# A nanobody against a bacterial CULT domain, swap by swap

The target was a bacterial CULT domain-containing protein. Its binding site lay mostly on strands and loops, with aromatic and aliphatic side chains among polar groups.

Target sequence: MIRCRACGAPITRRAWAIRVRDAHEHTVFNPAGLVFRIGCFVEAPGVRPFGPRSTAFSWFPGHAWMVSACAGCGCHLGWLFLAEPSAPGAPARPPVFHGLVLDRLVEGAGDSPSTPSA

Starting nanobody (VHH): QVQLVESGGGLVQAGGSLRLSCAVSGRTSDSWPMGWFRQAPGKEREFVAGIIYSAGLIYVADSAKGRFTISRDNAKNSVYLQMDSLKPEDTALYYCAASPSVREFFSGFRGPSAYWGQGTQVTVSS

Backbone model:
Amino acid sequence: MIRCRACGAPITRRAWAIRVRDAHEHTVFNPAGLVFRIGCFVEAPGVRPFGPRSTAFSWFPGHAWMVSACAGCGCHLGWLFLAEPSAPGAPARPPVFHGLVLDRLVEGAGDSPSTPSA
Amino acid sequence: QVQLVESGGGLVQAGGSLRLSCAVSGRTSDSWPMGWFRQAPGKEREFVAGIIYSAGLIYVADSAKGRFTISRDNAKNSVYLQMDSLKPEDTALYYCAASPSVREFFSGFRGPSAYWGQGTQVTVSS
């Protein structure tokens, strides 16, 4: 289980990792020059998208994005990418995927109610 | 403990410019939503501009588009509202808001995790 680093809520699973543009991980920059290492996932039930859809500065051509936040604590975890209508004959691309900021996630050992391991 | 203190308000003639500052003390991050709101006498408080710096998101209310610019300086831990082409209708008390939650940004900072400044007065004479 992959969890929110801030609050421990379950976010996604390693088994849902996918490759987009020939890679699972992408190092990207926003317009302010902040660097993110994002991982692509087909499913991320622990996030919720917010705000309107936008194509501005999209790292994945042909996809609009919405900001995604932890459903538990609301911290920013990444973006939901949504494929826009394509020209006839255009290559297939995933219709929906999640780009999650990997250093805001942590992979836990399990769901046990026990104390955190040292 | 997060505290927000606005400054830069004052009296200005129509067509003029002002730059509002929001000094942020305490622990925040570039992922914290931040925004500017205003309230004129007898009116509801309204959104002016907002930023989620780490997400690359800037929103500006329709009444302010093309005239107001929001920015953040992480080194000074400050958020700015540059107001150009000011109109008498811009006269209001301007507030800065912040929250660790993206949810709070889209709800207008109405929940318990929201922080607010005391406001700075902007008066635009005709």
């Amino acid at each position: 289980m992959i969890r929110c680093r801030a609050c421990g809520a379950p976010i996604t699973r390693r088994a849902w990792a996918i490759r987009v543009r020939d890679a699972h991980e992408h190092t990207v920059f926003n317009p302010a020059g902040l660097v993110f290492r994002i991982g692509c996932f087909v499913e991320a039930p622990g996030v919720r998208p917010f705000g309107p859809r936008s194509t501005a500065f999209s790292w994945f051509p042909g996809h609009a994005w919405m900001v995604s936040a932890c459903a538990g604590c609301g911290c920013h975890l990444g973006w939901l990418f949504l494929a826009e209508p394509s020209a006839p004959g255009a290559p297939a691309r995933p219709p929906v995927f999640h780009g999650l900021v990997l250093d805001r996630l942590v992979e836990g050992a399990g769901d046990s109610p026990s104390t955190p391991s040292a | 403990q997060v505290q927000l203190v606005e400054s830069g308000g004052g009296l200005v003639q129509a067509g003029g410019s002002l730059r509002l500052s929001c000094a942020v003390s305490g622990r925040t991050s570039d992922s914290w939503p931040m925004g500017w709101f205003r309230q004129a006498p007898g009116k509801e408080r309204e959104f002016v501009a907002g930023i989620i710096y780490s997400a690359g998101l800037i929103y500006v209310a329709d009444s302010a588009k093309g005239r107001f610019t929001i920015s953040r300086d992480n080194a000074k831990n400050s958020v700015y509202l540059q107001m150009d082409s000011l109109k008498p209708e811009d006269t209001a008390l301007y507030y800065c808001a912040a929250s660790p939650s993206v949810r709070e940004f889209f709800s207008g900072f109405r929940g318990p995790s929201a922080y607010w400044g005391q406001g700075t007065q902007v008066t635009v004479s005709s």

Residues are numbered sequentially along each chain, not by an antibody scheme. Nothing was measured at the bench: all structures and effects on binding were computed. Each mutant was made from, and compared with, the baseline, meaning the best design up to that point.

## CDR2 and the neighboring loops

The swap A55Q, in the binder's CDR2 loop, was predicted to be very harmful. Ala55 had packed against target His76, whereas the glutamine mutant could not be placed reliably on the target. A longer, polar side chain may not have fitted where a methyl group sat.

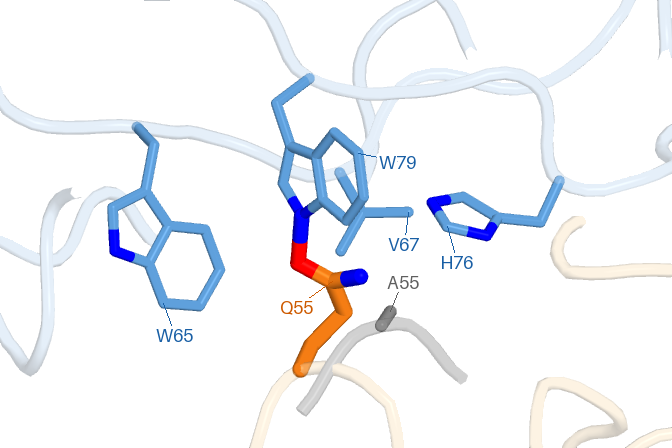
A55Q, with the old side chain gray, the new one orange, and target Trp65, Val67, His76 and Trp79 blue. Each close-up shows one of several predicted models, with close polar atoms joined by dashes; the text goes by what most predictions agree on, which may be fewer bonds.

With S54R/A55G/Y59D/S101D, predicted affinity fell steeply. Binder Ser54 had hydrogen-bonded to target Asn30 and His76 and rested on Phe36, while binder Ala55, Tyr59 and Ser101 had met target His76, Pro52 and Gly74, respectively. The mutant added three charges and a flexible glycine, but no dependable pose emerged and no single swap could be blamed.

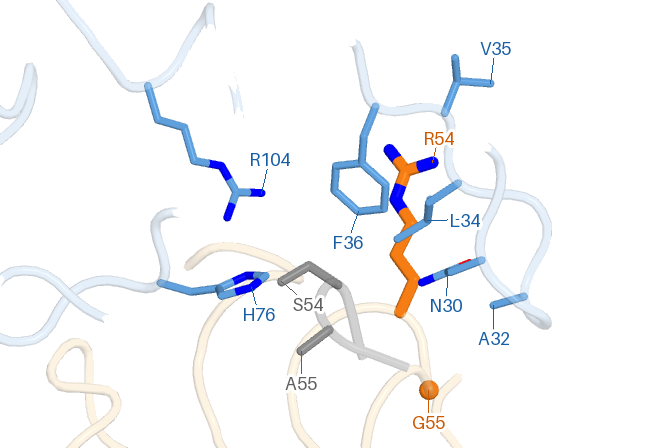
S54R and A55G laid onto the earlier design's pose, near target Asn30, Phe36, His76 and Arg104.

Y53L/S54A/A55F/S101R was predicted to bind far worse. Binder Tyr53 had lain against target Ala32 and Leu34, with a backbone hydrogen bond to Asn30. The swaps shrank that side chain, removed the Ser54 hydroxyl and enlarged two small contact residues. The resulting pose was too uncertain to interpret.

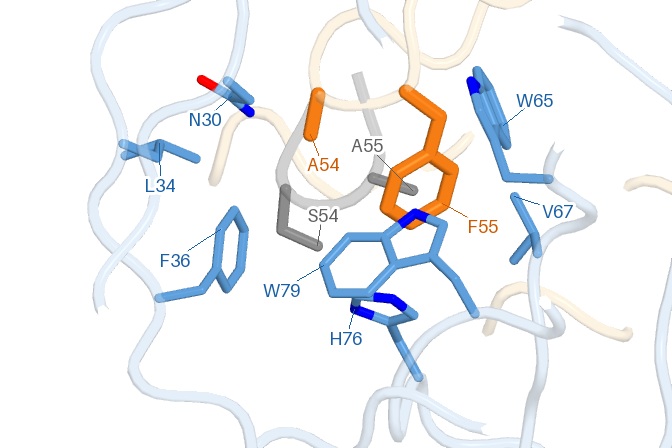
A55F and S54A beside target Asn30, Phe36, Val67, His76 and Trp79.

A55S alone had a negative predicted effect, milder than that of glutamine. Ser55 touched target Val67 instead of His76. Serine adds only a hydroxyl, which suggested that polarity mattered here as well as size.

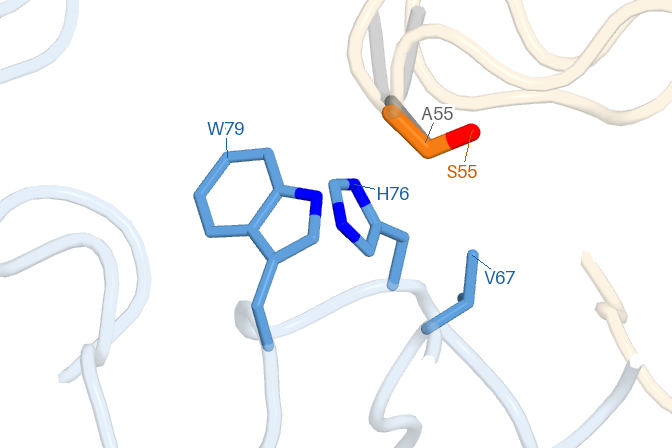
A55S with target Val67, His76 and Trp79.

In CDR3, R103L lowered predicted affinity. Binder Arg103 had leaned on target Phe50, and the mutant had no trustworthy pose. Arginine can offer an aromatic ring both a long chain and a positive charge, so leucine may have been an incomplete substitute.

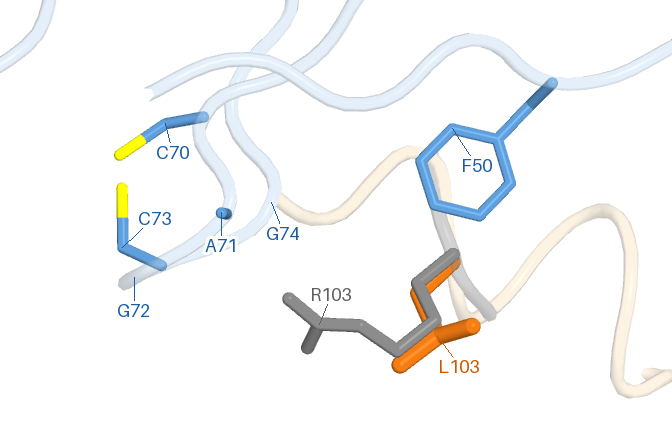
R103L near target Phe50 and the stretch from Cys70 to Gly74.

Back in CDR2, A55H was predicted to be strongly harmful. No reliable arrangement replaced alanine's contact with target His76. An imidazole ring was plausibly too large for the space.

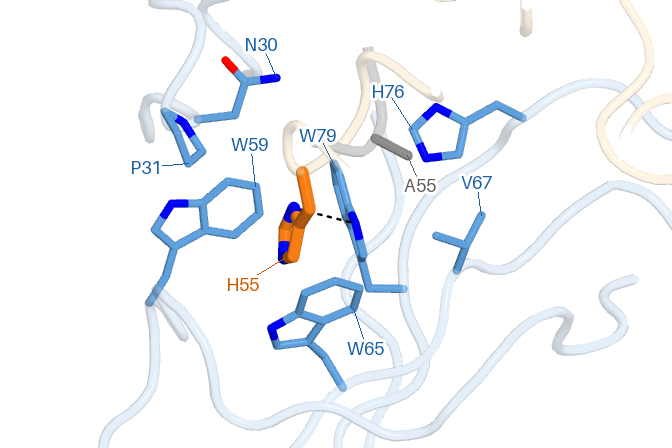
A55H among target Asn30, Trp65, Val67, His76 and Trp79.

Predicted affinity also dropped sharply with A55F. Where alanine had nestled against target His76, phenylalanine left the complex poorly defined. Being nonpolar was apparently not enough to make up for bulk.

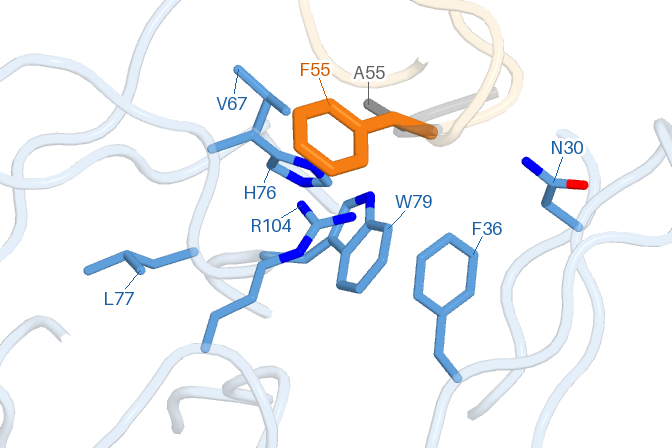
A55F laid onto the earlier design's pose, with target Phe36, Val67, His76 and Trp79.

## Across the loops, from target Leu34 to Phe50

For S31F/Y53N/S54A/F106M, the predicted effect was strongly negative. Binder Ser31 had only grazed target His76 and Arg104, but binder Phe106 had covered target Phe50 and Gly51, and Tyr53 and Ser54 had held the patch around target Asn30. With all three loops altered and no credible pose, the cause stayed unresolved.

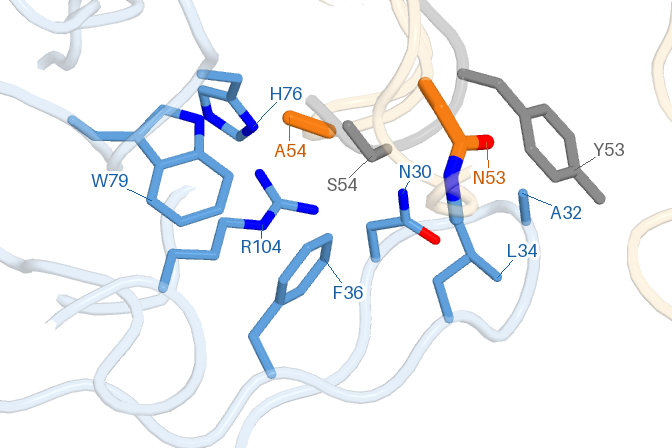
S54A and Y53N near target Asn30, Ala32, Leu34, Phe36 and His76.

The mutant D30S/Y53W/A55S/L57A was predicted to bind worse. Binder Asp30 had touched target Leu34 and formed a salt bridge with Arg104; serine kept neither contact. Binder Trp53 only brushed tyrosine's former partners and lacked the backbone hydrogen bond. Binder Ser55 met target Trp79 instead of His76, and binder Ala57 kept target Trp65 but lost Val67. Any of these changes could have contributed.

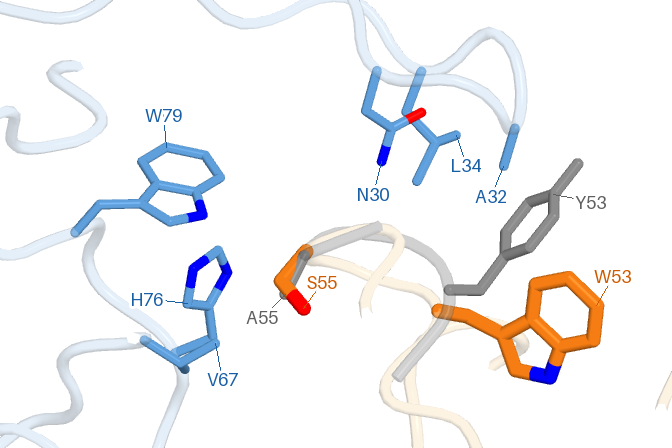
A55S and Y53W with target Asn30, Ala32, Leu34, His76 and Trp79.

With Y53L alone, predicted affinity rose greatly, and this mutant became the baseline. Leu53 kept tyrosine's contacts with target Asn30, Ala32 and Leu34. The gains appeared at binder Ala55, which added packing against target Val67 and a backbone hydrogen bond to Trp79. The smaller hydrophobic residue perhaps let the whole loop settle better. The same swap had been part of Y53L/S54A/A55F/S101R, a reminder that a combination can hide a useful change.

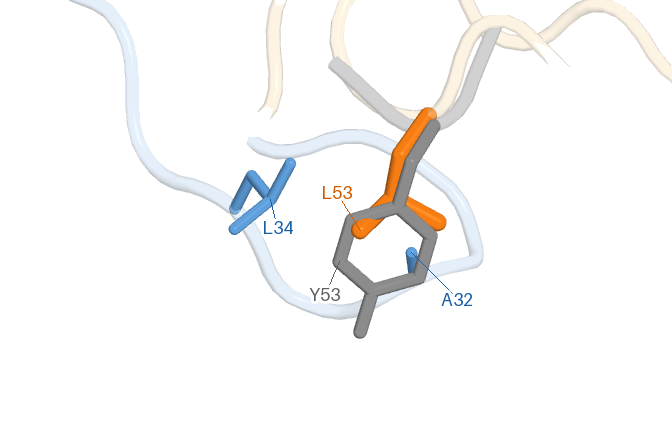
Y53L against target Ala32 and Leu34.

## The surface around target Val67

V102L, in CDR3, was predicted to be harmful. Like valine, Leu102 touched target Ala69 and His76 and made a backbone-to-backbone hydrogen bond with Gly74, but it traded Phe50 for Val67. Binder Ala55 also lost its bond to target Trp79, so the extra carbon may have disturbed the seating of CDR2.

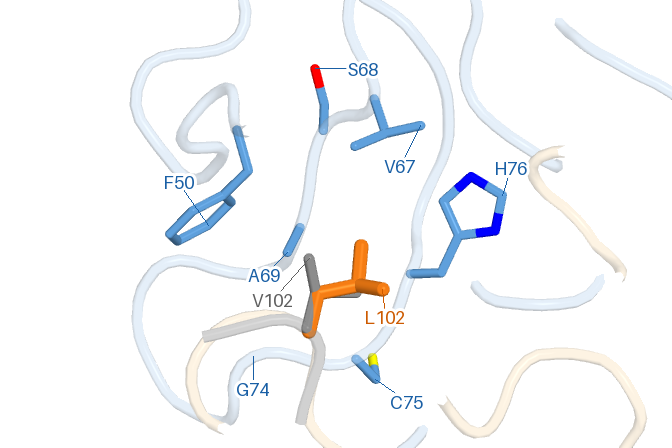
V102L with target Phe50, Val67, Ala69, Gly74 and His76.

L57Y had a positive predicted effect and joined Y53L in the baseline. Leu57 had contacted target Trp65 and Val67; Tyr57 contacted Val67 and Pro52, which binder Tyr59 no longer touched. Binder Ser54 also gained backbone hydrogen bonding to target Asn30 relative to the previous baseline. Aromatic rings often stack well on proline, which may explain the benefit.

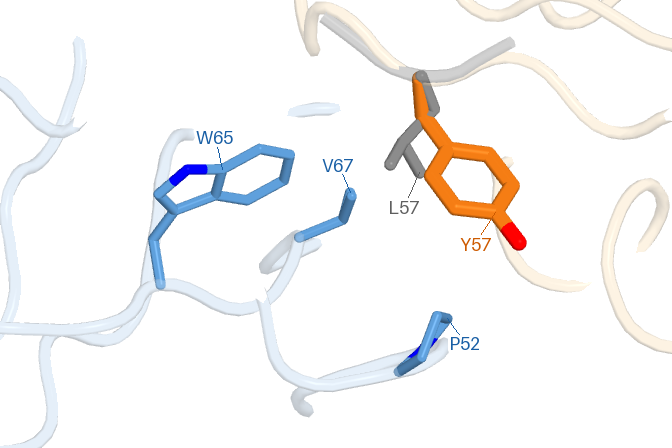
L57Y beside target Pro52, Trp65 and Val67.

## The CDR2 tip and target Arg104

Predicted affinity fell with S54E. Glu54 kept the contacts with target Asn30 and Phe36, reached Leu34 and formed a salt bridge with Arg104, but lost serine's hydrogen bond to His76. Meanwhile, binder Asp30 let go of target Leu34 and Arg104. The new salt bridge thus only replaced an existing one.

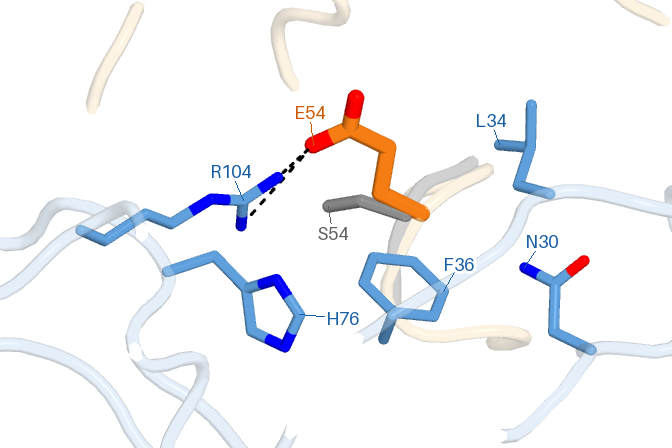
S54E with target Asn30, Leu34, Phe36, His76 and Arg104.

A55P was predicted to bind much worse. Pro55 touched target Ala32, abandoning Val67, His76 and the hydrogen bond to Trp79. Binder Asp30 lost its contacts and Leu53 left target Ala32, while binder Tyr59 and Arg103 picked up target Pro52 and Gly74, respectively. Proline restricts the backbone and has no amide hydrogen, and these scattered changes suggested that the binder had shifted.

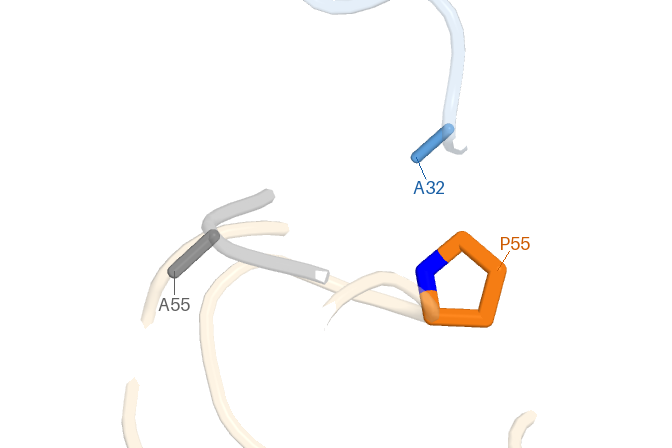
A55P near target Ala32, with the old binder laid onto the new pose.

S31N/L53I/S54D/S113R was predicted to be helpful, and all four swaps entered the baseline. Binder Asn31 only skimmed target Leu34, and Ile53 preserved leucine's contacts. Binder Asp54 kept target Asn30 and Phe36 but exchanged the His76 hydrogen bond for a salt bridge with Arg104, while binder Asp30 again lost its contacts. In CDR3, Arg113 hydrogen-bonded to the backbone of target Cys73, where serine had made no lasting contact.

Glutamate had formed the same salt bridge with a negative predicted effect, so that bridge alone was no explanation. The shorter aspartate may have fitted better, or the gain may have come from Arg113 or another swap; no mutant separated them.

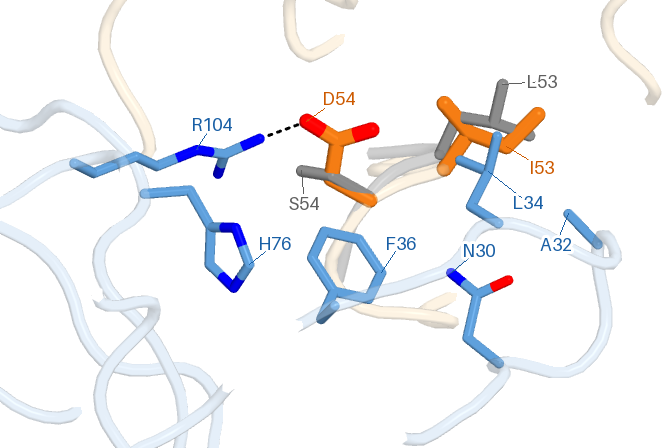
S54D and L53I with target Asn30, Ala32, Leu34, Phe36 and Arg104.

On this baseline, A55K caused a large fall in predicted affinity. Alanine had packed against target Val67 and His76 and bonded through the backbone to Trp79, whereas the lysine mutant found no convincing placement. A long, charged chain probably suited this snug spot poorly.

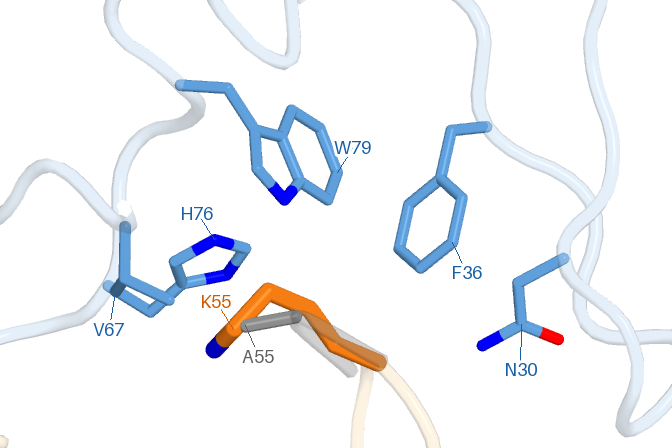
A55K among target Asn30, Phe36, Val67, His76 and Trp79.

## The whole interface

The best design carried S31N/Y53I/S54D/L57Y/S113R relative to the start. It was predicted to bind far better than the starting nanobody, and its interface was modelled with confidence.

Final sequence: QVQLVESGGGLVQAGGSLRLSCAVSGRTSDNWPMGWFRQAPGKEREFVAGIIIDAGYIYVADSAKGRFTISRDNAKNSVYLQMDSLKPEDTALYYCAASPSVREFFSGFRGPRAYWGQGTQVTVSS

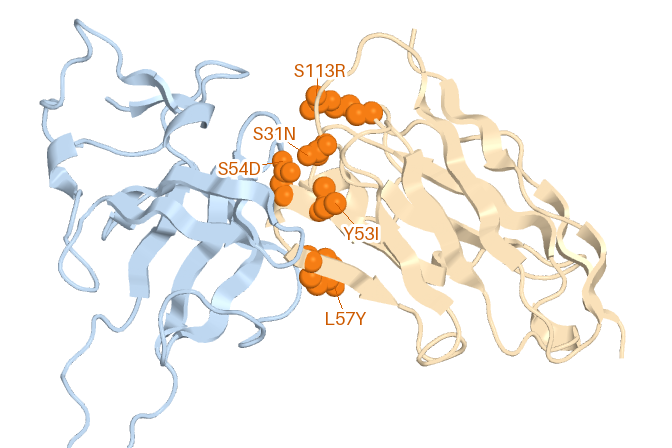
The final complex, with the target pale blue, the binder pale orange and side chains that differ from the start as orange spheres.

The predictions favored a closely fitted CDR2 built around binder Ala55, facing target Val67, His76 and Trp79. Every replacement tried alone there was predicted to be harmful, even serine. At binder position 53 they favored a medium aliphatic residue against target Ala32 and Leu34, with leucine supported on its own and isoleucine only in combination. At position 57 they favored tyrosine, which finally spanned target Pro52, Trp65 and Val67. Position 54 suited a short polar residue: serine or, alongside other swaps, aspartate.

In CDR3, the predictions favored keeping Val102, with its backbone bond to target Gly74, and Arg103, which ended up against target Phe50 and bonded to the Ala71 backbone. Binder Ser101, Phe106 and Arg113 also made contacts, though none was tested alone. The changes to avoid were bulk, polarity or proline at binder position 55, glutamate at 54, and leucine at 102 or 103.